Side-chain edits in a nanobody against ribosomal protein uL5

A phenylalanine on a loop of the target, the bacterial large ribosomal subunit protein uL5, was the most distinctive residue of this site, sitting among nonpolar side chains of the nanobody. Beside it lay a face of beta strands bordered by lysines. All structures and effects described here came from computation, and none from experiment.

Target sequence: MSRLKDKYLNEMVPKMQEEFGIKNVLAAPKLSKVVINVGIGDAKDNSAVIEEITKNLAVLSGQKPKVAKAKKSISGFKLSKGQPVGVVVTLHGERMYNFLDKLVSVVLPKVRDFRGLSTQSFDSQGNYSVGLKEQAIFPEVSFQGPTVGGRIRGMEISLVTTAKDKEQSKRLLELLGVPFKKD

Starting nanobody: ELQLVESGGGLVQAGGSLTVSCAASGRTYGIPMMAWSRQAPGKERELVAGISQGGITKYADTVKGRFTISRDNAKNTLYLQMNSLKPEDTAMYYCAALGFDEKDPAEADEYWGQGTQVTVSG

The two are predicted to dock like this:
Amino acid sequence: MSRLKDKYLNEMVPKMQEEFGIKNVLAAPKLSKVVINVGIGDAKDNSAVIEEITKNLAVLSGQKPKVAKAKKSISGFKLSKGQPVGVVVTLHGERMYNFLDKLVSVVLPKVRDFRGLSTQSFDSQGNYSVGLKEQAIFPEVSFQGPTVGGRIRGMEISLVTTAKDKEQSKRLLELLGVPFKKD
Amino acid sequence: ELQLVESGGGLVQAGGSLTVSCAASGRTYGIPMMAWSRQAPGKERELVAGISQGGITKYADTVKGRFTISRDNAKNTLYLQMNSLKPEDTAMYYCAALGFDEKDPAEADEYWGQGTQVTVSG
Repeated sequence: MSRLKDKYLNEMVPKMQEEFGIKNVLAAPKLSKVVINVGIGDAKDNSAVIEEITKNLAVLSGQKPKVAKAKKSISGFKLSKGQPVGVVVTLHGERMYNFLDKLVSVVLPKVRDFRGLSTQSFDSQGNYSVGLKEQAIFPEVSFQGPTVGGRIRGMEISLVTTAKDKEQSKRLLELLGVPFKKD
Repeated sequence: ELQLVESGGGLVQAGGSLTVSCAASGRTYGIPMMAWSRQAPGKERELVAGISQGGITKYADTVKGRFTISRDNAKNTLYLQMNSLKPEDTAMYYCAALGFDEKDPAEADEYWGQGTQVTVSG
């Protein structure tokens, strides 16, 4: 059992039940999945770069990702239906908790000038998004694509919860170790 | 679902500067690309500038060196700084985003704002 899953079940659920007046243990807020994405913008026609991004995301997540594709022809971005636009992986269960533990315990502390995560990135349903510009613990891929400027790729991490609102979601994530900015 | 709202349009004299912005809100698993497009009276909509999640930019030839696209991922806000404006830059400016689908993040869909009018008088 992962460290964070054990903490959630044995420590956090009782604590949140008390703090929020939750009578049913199954109604306690929980992390349901983690979605990680990397946009491939300038590399949409470079299968070697797409394979490299896919490989790196597989290594850091522990799961094979999917290439995300345009749902239909998208004239605003000059994309045809089925063209690659990103690489995405969705984590559940033990892989989800192990990834979050690595993120909060190893990756975020190594971010330059890190002052905590913004409290503005919650949606109305209590989900949270984390953007990373550089991947200090996740080796940034130096790739030999057609542009030198594409050597560092950002990633976005979506923490999907069953929380009913921002207050419960923020508390859940704090207890899991997510370091939010202080006011 | 993802929603886009533009602001900052207005009337400006030729040679002047203006910044338009676009606030993105709603559910998405990420926005790999955002862009500004414009539609002048009697013309088809054209891409002005695009920016990837990682900050890689592209510009139409007609605006290179005059316009700067930028993106604040923490606020989910897209900006277009327009300098040295010309009467031919007069158009409705639309914010566009390519966002991962909320039901299947392995699919991406296109979202558009309502537009903000920029008028450059001569």

Numbering is sequential along each chain and follows no antibody scheme. The nanobody's Met33, Ala35, Ala96 and Leu98 gathered around that phenylalanine, Phe77. In CDR3, Ala106 formed a backbone hydrogen bond with target Lys69, and Ala108 did so with Lys69 and Lys71. Tyr29 of CDR1, Gln53 of CDR2 and Phe100 of CDR3 met the strands around target Asn37. Each round edited the best nanobody so far, called the working design, and was compared with it. Only superior variants were carried forward.

Round 1 made M34V in CDR1 and S52H in CDR2, and predicted binding was essentially unchanged. Residue 34 only grazed target Phe77 as either methionine or valine. His52 went beyond the serine's light contact, resting against target Gly41 and hydrogen bonding to its backbone, but this brought no evident advantage.

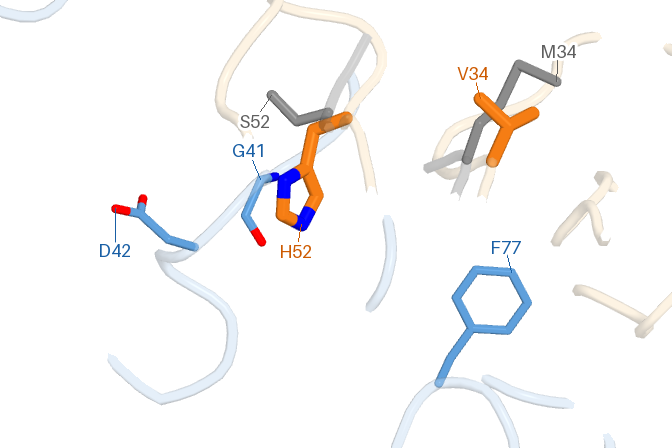
S52H and M34V near target Gly41, Asp42 and Phe77, with old side chains gray, new ones orange and target residues blue. Each close-up shows one of several predicted models, with close polar atoms joined by dashes; only those that persist from model to model count as bonds in the text.

Round 2, I56N with A108Q, gave a large predicted loss. Ile56 had lain against target Asp42, and Ala108 had paired with the target backbone. The variant could not be placed reliably. Glutamine may have been too bulky where the backbones met, but the edits were not tested separately.

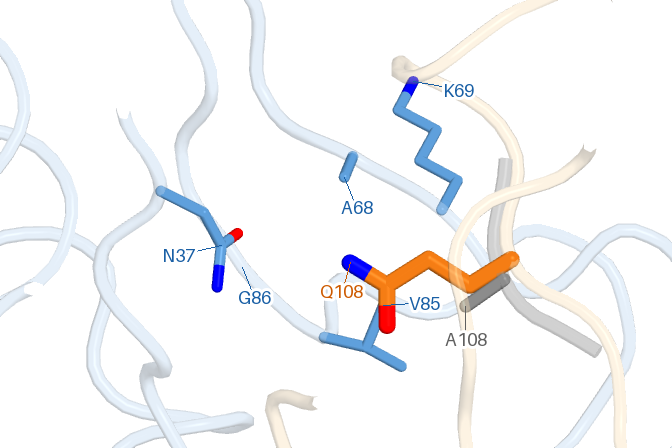
A108Q with target Asn37, Ala68, Lys69 and Val85.

In round 3, Y29Q and I56Y reduced predicted binding. Tyr29 had covered target Val35, a nonpolar surface that glutamine would probably suit less well. With no dependable model of the complex, the effect of tyrosine at 56 remained unknown.

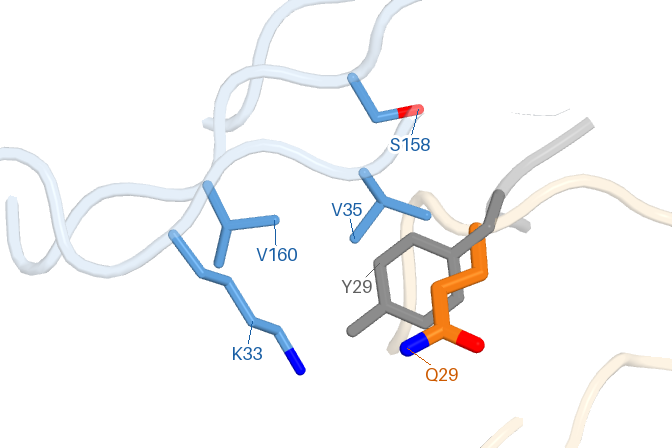
Y29Q with target Lys33, Val35, Ser158 and Val160.

M33N and A106D, in round 4, were predicted to be strongly deleterious, and the binding geometry was uncertain. Met33 had packed against target Phe77, and Ala106 against target Lys66. A short, polar asparagine was plausibly a poor replacement for methionine beside an aromatic ring.

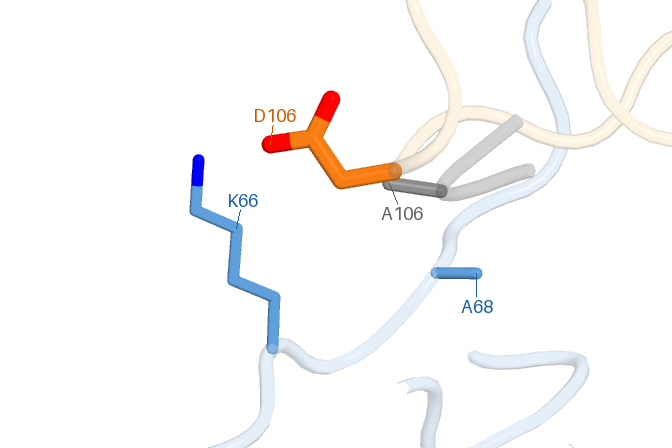
A106D with target Lys66 and Ala68.

Round 5 combined Y29I and G30N and was inferior by the score. Isoleucine removed the ring that had rested on target Val35, while asparagine replaced a flexible glycine lying close to target Asn37 and Glu156. Either could have disturbed CDR1, although no trustworthy structure emerged to show how.

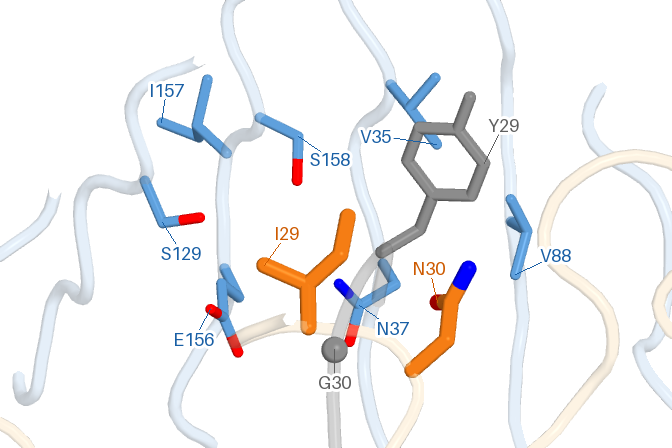
Y29I and G30N, laid onto the earlier design's pose, with target Val35, Asn37, Glu156 and Ser158.

With I31W and L98G in round 6, predicted binding was sharply reduced. Ile31 had only brushed target Glu156, whereas Leu98 had spanned target Phe77 and Val85. The new arrangement was unresolved, but glycine presumably left a hole in this hydrophobic patch, and tryptophan may have lacked room.

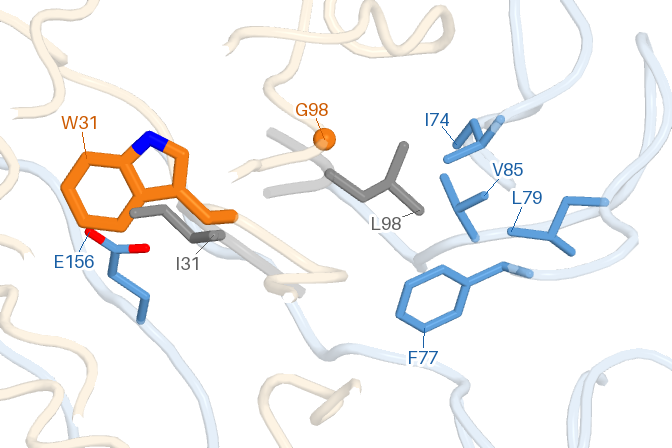
L98G and I31W with target Ile74, Phe77, Leu79, Val85 and Glu156.

Round 7 introduced L98Y and D109Q, for another large predicted loss and another uncertain complex. Tyrosine may have been too large or too polar for the leucine's place beside target Phe77. Replacing Asp109 also removed a negative charge next to target Lys71.

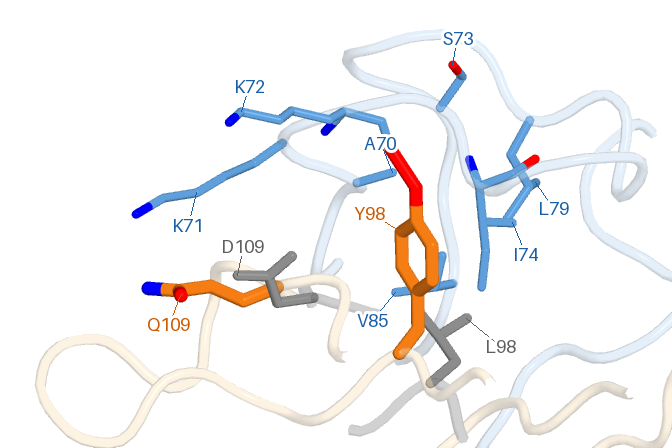
L98Y and D109Q with target Lys71, Lys72, Ile74, Leu79 and Val85.

Round 8 paired G54F with D101E and gave a predicted gain. Gly54 had made no lasting contact, but the new ring lay against target Gly154 and Met155. Glu101 barely reached target Lys71, with which the aspartate had formed a salt bridge, so the added packing seemed the likelier source of the gain. The nanobody's Tyr29 also settled against target Asn127, Ser158 and Val160, giving up a backbone hydrogen bond to Asn37. Both edits entered the working design.

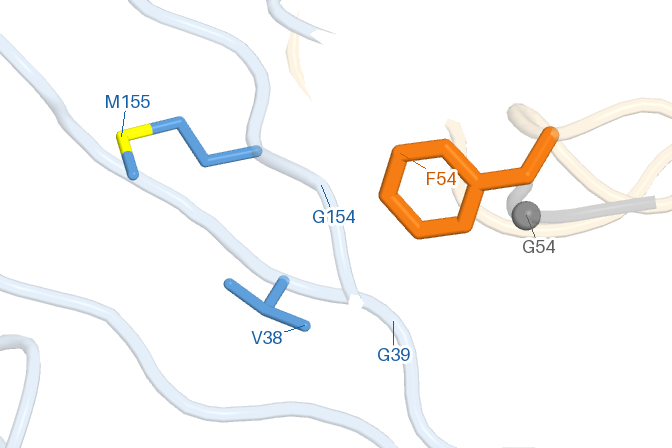
G54F with target Val38, Gly39, Gly154 and Met155.

In round 9, the CDR3 edits F100L, E102V and A108G were predicted to be deleterious. Phe100 had covered target Asn37, Ala68, Val85, Gly86 and Val88, of which leucine retained only Asn37. Val102 lost the glutamate's faint contact with target Lys33 and Gln125. Gly108 kept the backbone hydrogen bonds but may have loosened the loop. The loss could not be assigned to any single edit.

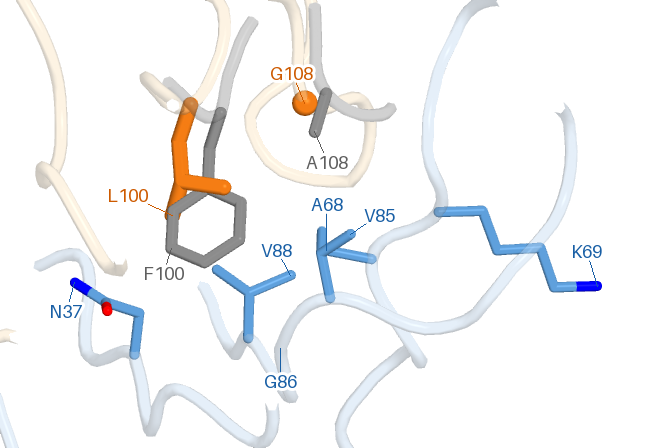
A108G and F100L with target Asn37, Ala68, Lys69, Val85 and Val88.

Round 10 made P32L and F100L, and predicted binding improved. In CDR1, Leu32 packed against target Val85, which proline had scarcely touched, while Leu100 held target Asn37 and Val88. Leu32 may thus have covered surface vacated by the phenylalanine, which would explain why F100L fared differently here than in round 9. Both leucines were kept.

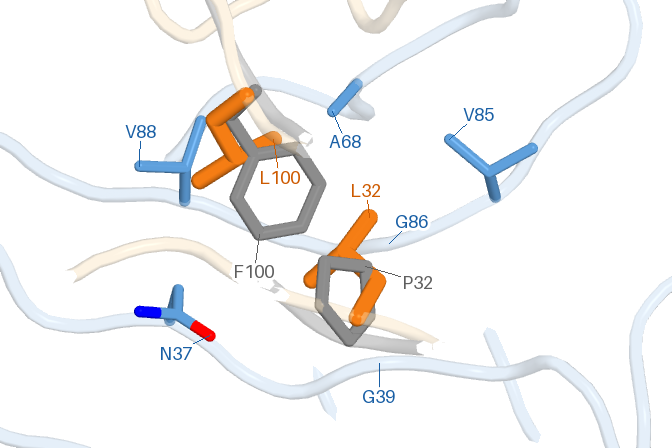
F100L and P32L with target Asn37, Gly39, Val85 and Val88.

G26H and M33Y made the round 11 variant inferior by the score. Tyr33 still met target Phe77, and His26, like the glycine, only skimmed the target loop around Ser124. However, the nanobody's Thr28 lost its packing and backbone hydrogen bond with target Asp123. A shift in CDR1 may have outweighed new hydrogen bonds to target Lys33 and Glu156.

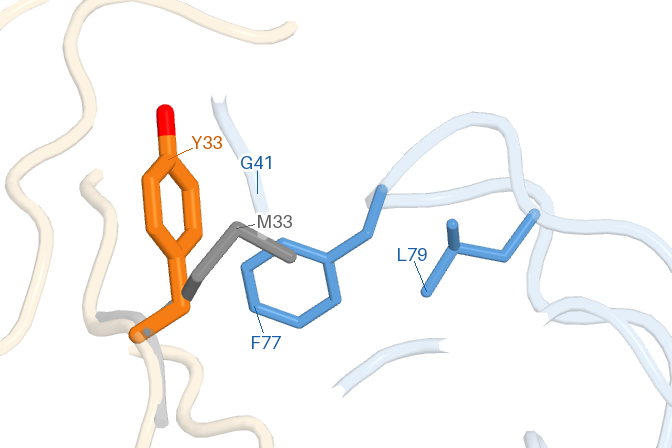
M33Y with target Gly41, Phe77 and Leu79.

Round 12, Q53G with D109S, produced a predicted loss. Gln53 had hydrogen bonded to target Asn37 and the backbone of Gly39, and Asp109 by now formed a salt bridge with target Lys72. The smaller replacements preserved none of these interactions, so both may have contributed.

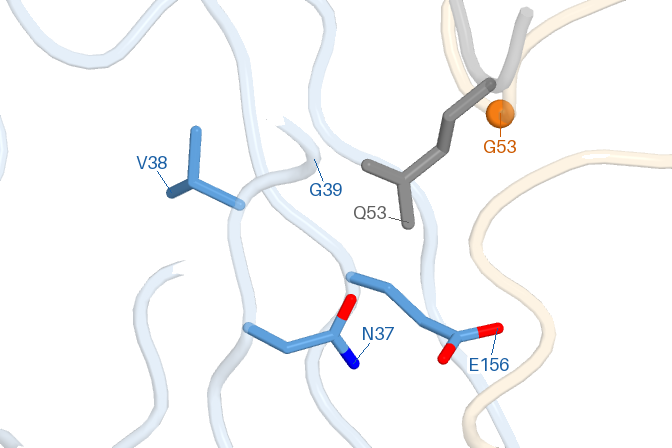
Q53G with target Asn37, Val38, Gly39 and Glu156.

In round 13, I56D, P105L and E107Q were together predicted to be beneficial. Ile56 had lain against target Asp42 and Arg151, and aspartate now formed a salt bridge with the arginine. Leu105 reached target Val35, whereas proline had rested on Val88. Gln107 had less contact with target Lys71 than the glutamate had. The charge pair and the new nonpolar contact were both plausible causes, and all three edits were carried forward.

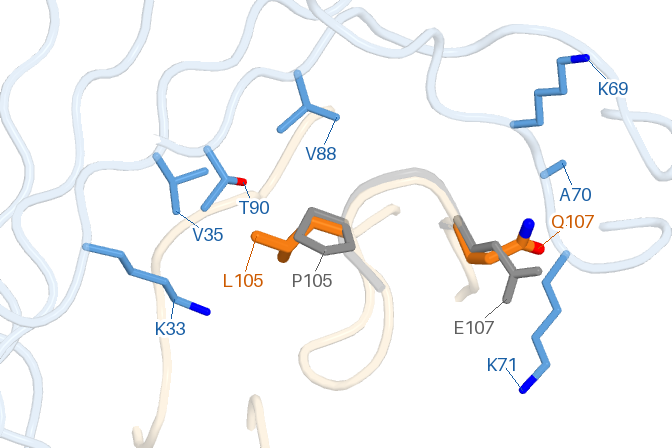
P105L and E107Q with target Val35, Lys69, Lys71 and Val88.

M34F, F54I and A106L reduced predicted binding in round 14. Ile54 kept contact with target Gly154 but not with Val38 or Met155, suggesting that the broader ring fitted better. Leu106 reproduced the alanine's contacts, and Phe34 had no consistent partner. Elsewhere, the nanobody's Tyr29 came away from target Val35, and its Leu98 from target Val85.

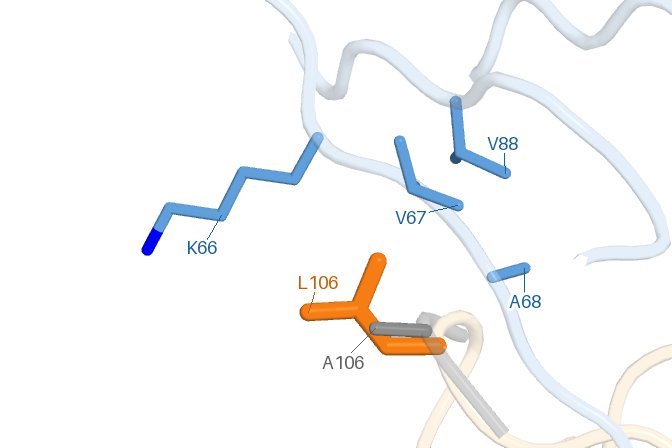
A106L with target Lys66, Val67, Ala68 and Val88.

Round 15 brought E101N, A106D and Q107D, and the result was a predicted loss. Asp106 gained a salt bridge with target Lys66, and Asp107 lay against target Lys71. Yet the bridge that Glu101 made to Lys71 in the working design disappeared, as did that from Asp109 to target Lys72. The placement of acidic groups appeared to matter more than their number.

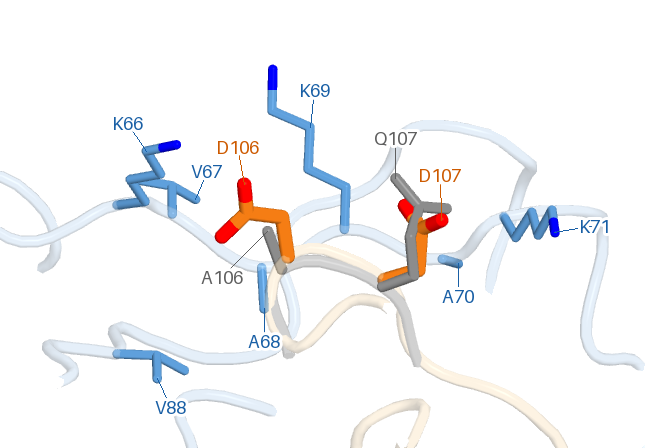
A106D and Q107D with target Lys66, Lys69 and Lys71.

Round 16 joined M33Y to Q53N and was inferior by the score. Tyrosine packed against target Phe77 as methionine had, so the contacts revealed no penalty there. Asn53, one methylene shorter than glutamine, lost the hydrogen bonds to target Asn37 and Gly39, probably for lack of reach.

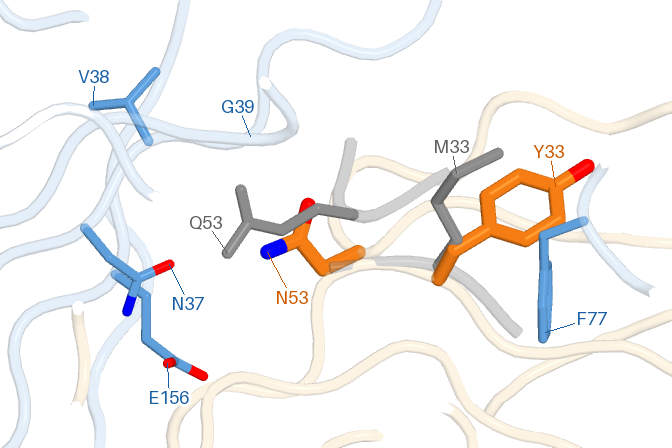
Q53N and M33Y with target Asn37, Gly39 and Phe77.

The best design was therefore that of round 13, which carried P32L, G54F, I56D, F100L, D101E, P105L and E107Q and showed a large predicted gain over the start.

Final nanobody: ELQLVESGGGLVQAGGSLTVSCAASGRTYGILMMAWSRQAPGKERELVAGISQFGDTKYADTVKGRFTISRDNAKNTLYLQMNSLKPEDTAMYYCAALGLEEKDLAQADEYWGQGTQVTVSG

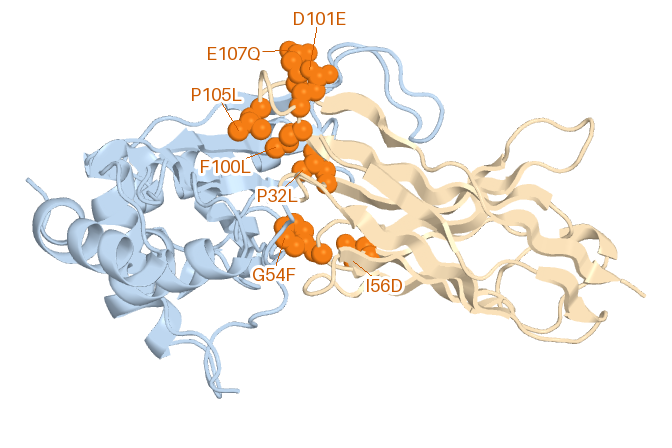
The final complex, with the target pale blue, the nanobody pale orange and side chains that differ from the start as orange spheres.

Because edits always came in groups, the preferences of individual positions remained inferences. The predictions favored a binder with nonpolar side chains of moderate size around target Phe77, notably Met33 and Leu98, and with leucines at 32, 100 and 105 over the target's strand valines. They favored aromatic rings at 29, against target Val35 and Val160, and at 54, against target Gly154 and Met155.

Among polar contacts, the predictions favored a glutamine at 53 long enough to reach target Asn37 and Gly39, and acidic residues at 56, 101 and 109 facing target Arg151, Lys71 and Lys72, respectively. Alanines at 106 and 108 sufficed for pairing with the target backbone. Changes to avoid, on this evidence, were asparagine or tyrosine at 33, glycine or tyrosine at 98, removing the ring at 29 or 54, shortening residue 53, and adding new charges at the expense of established salt bridges.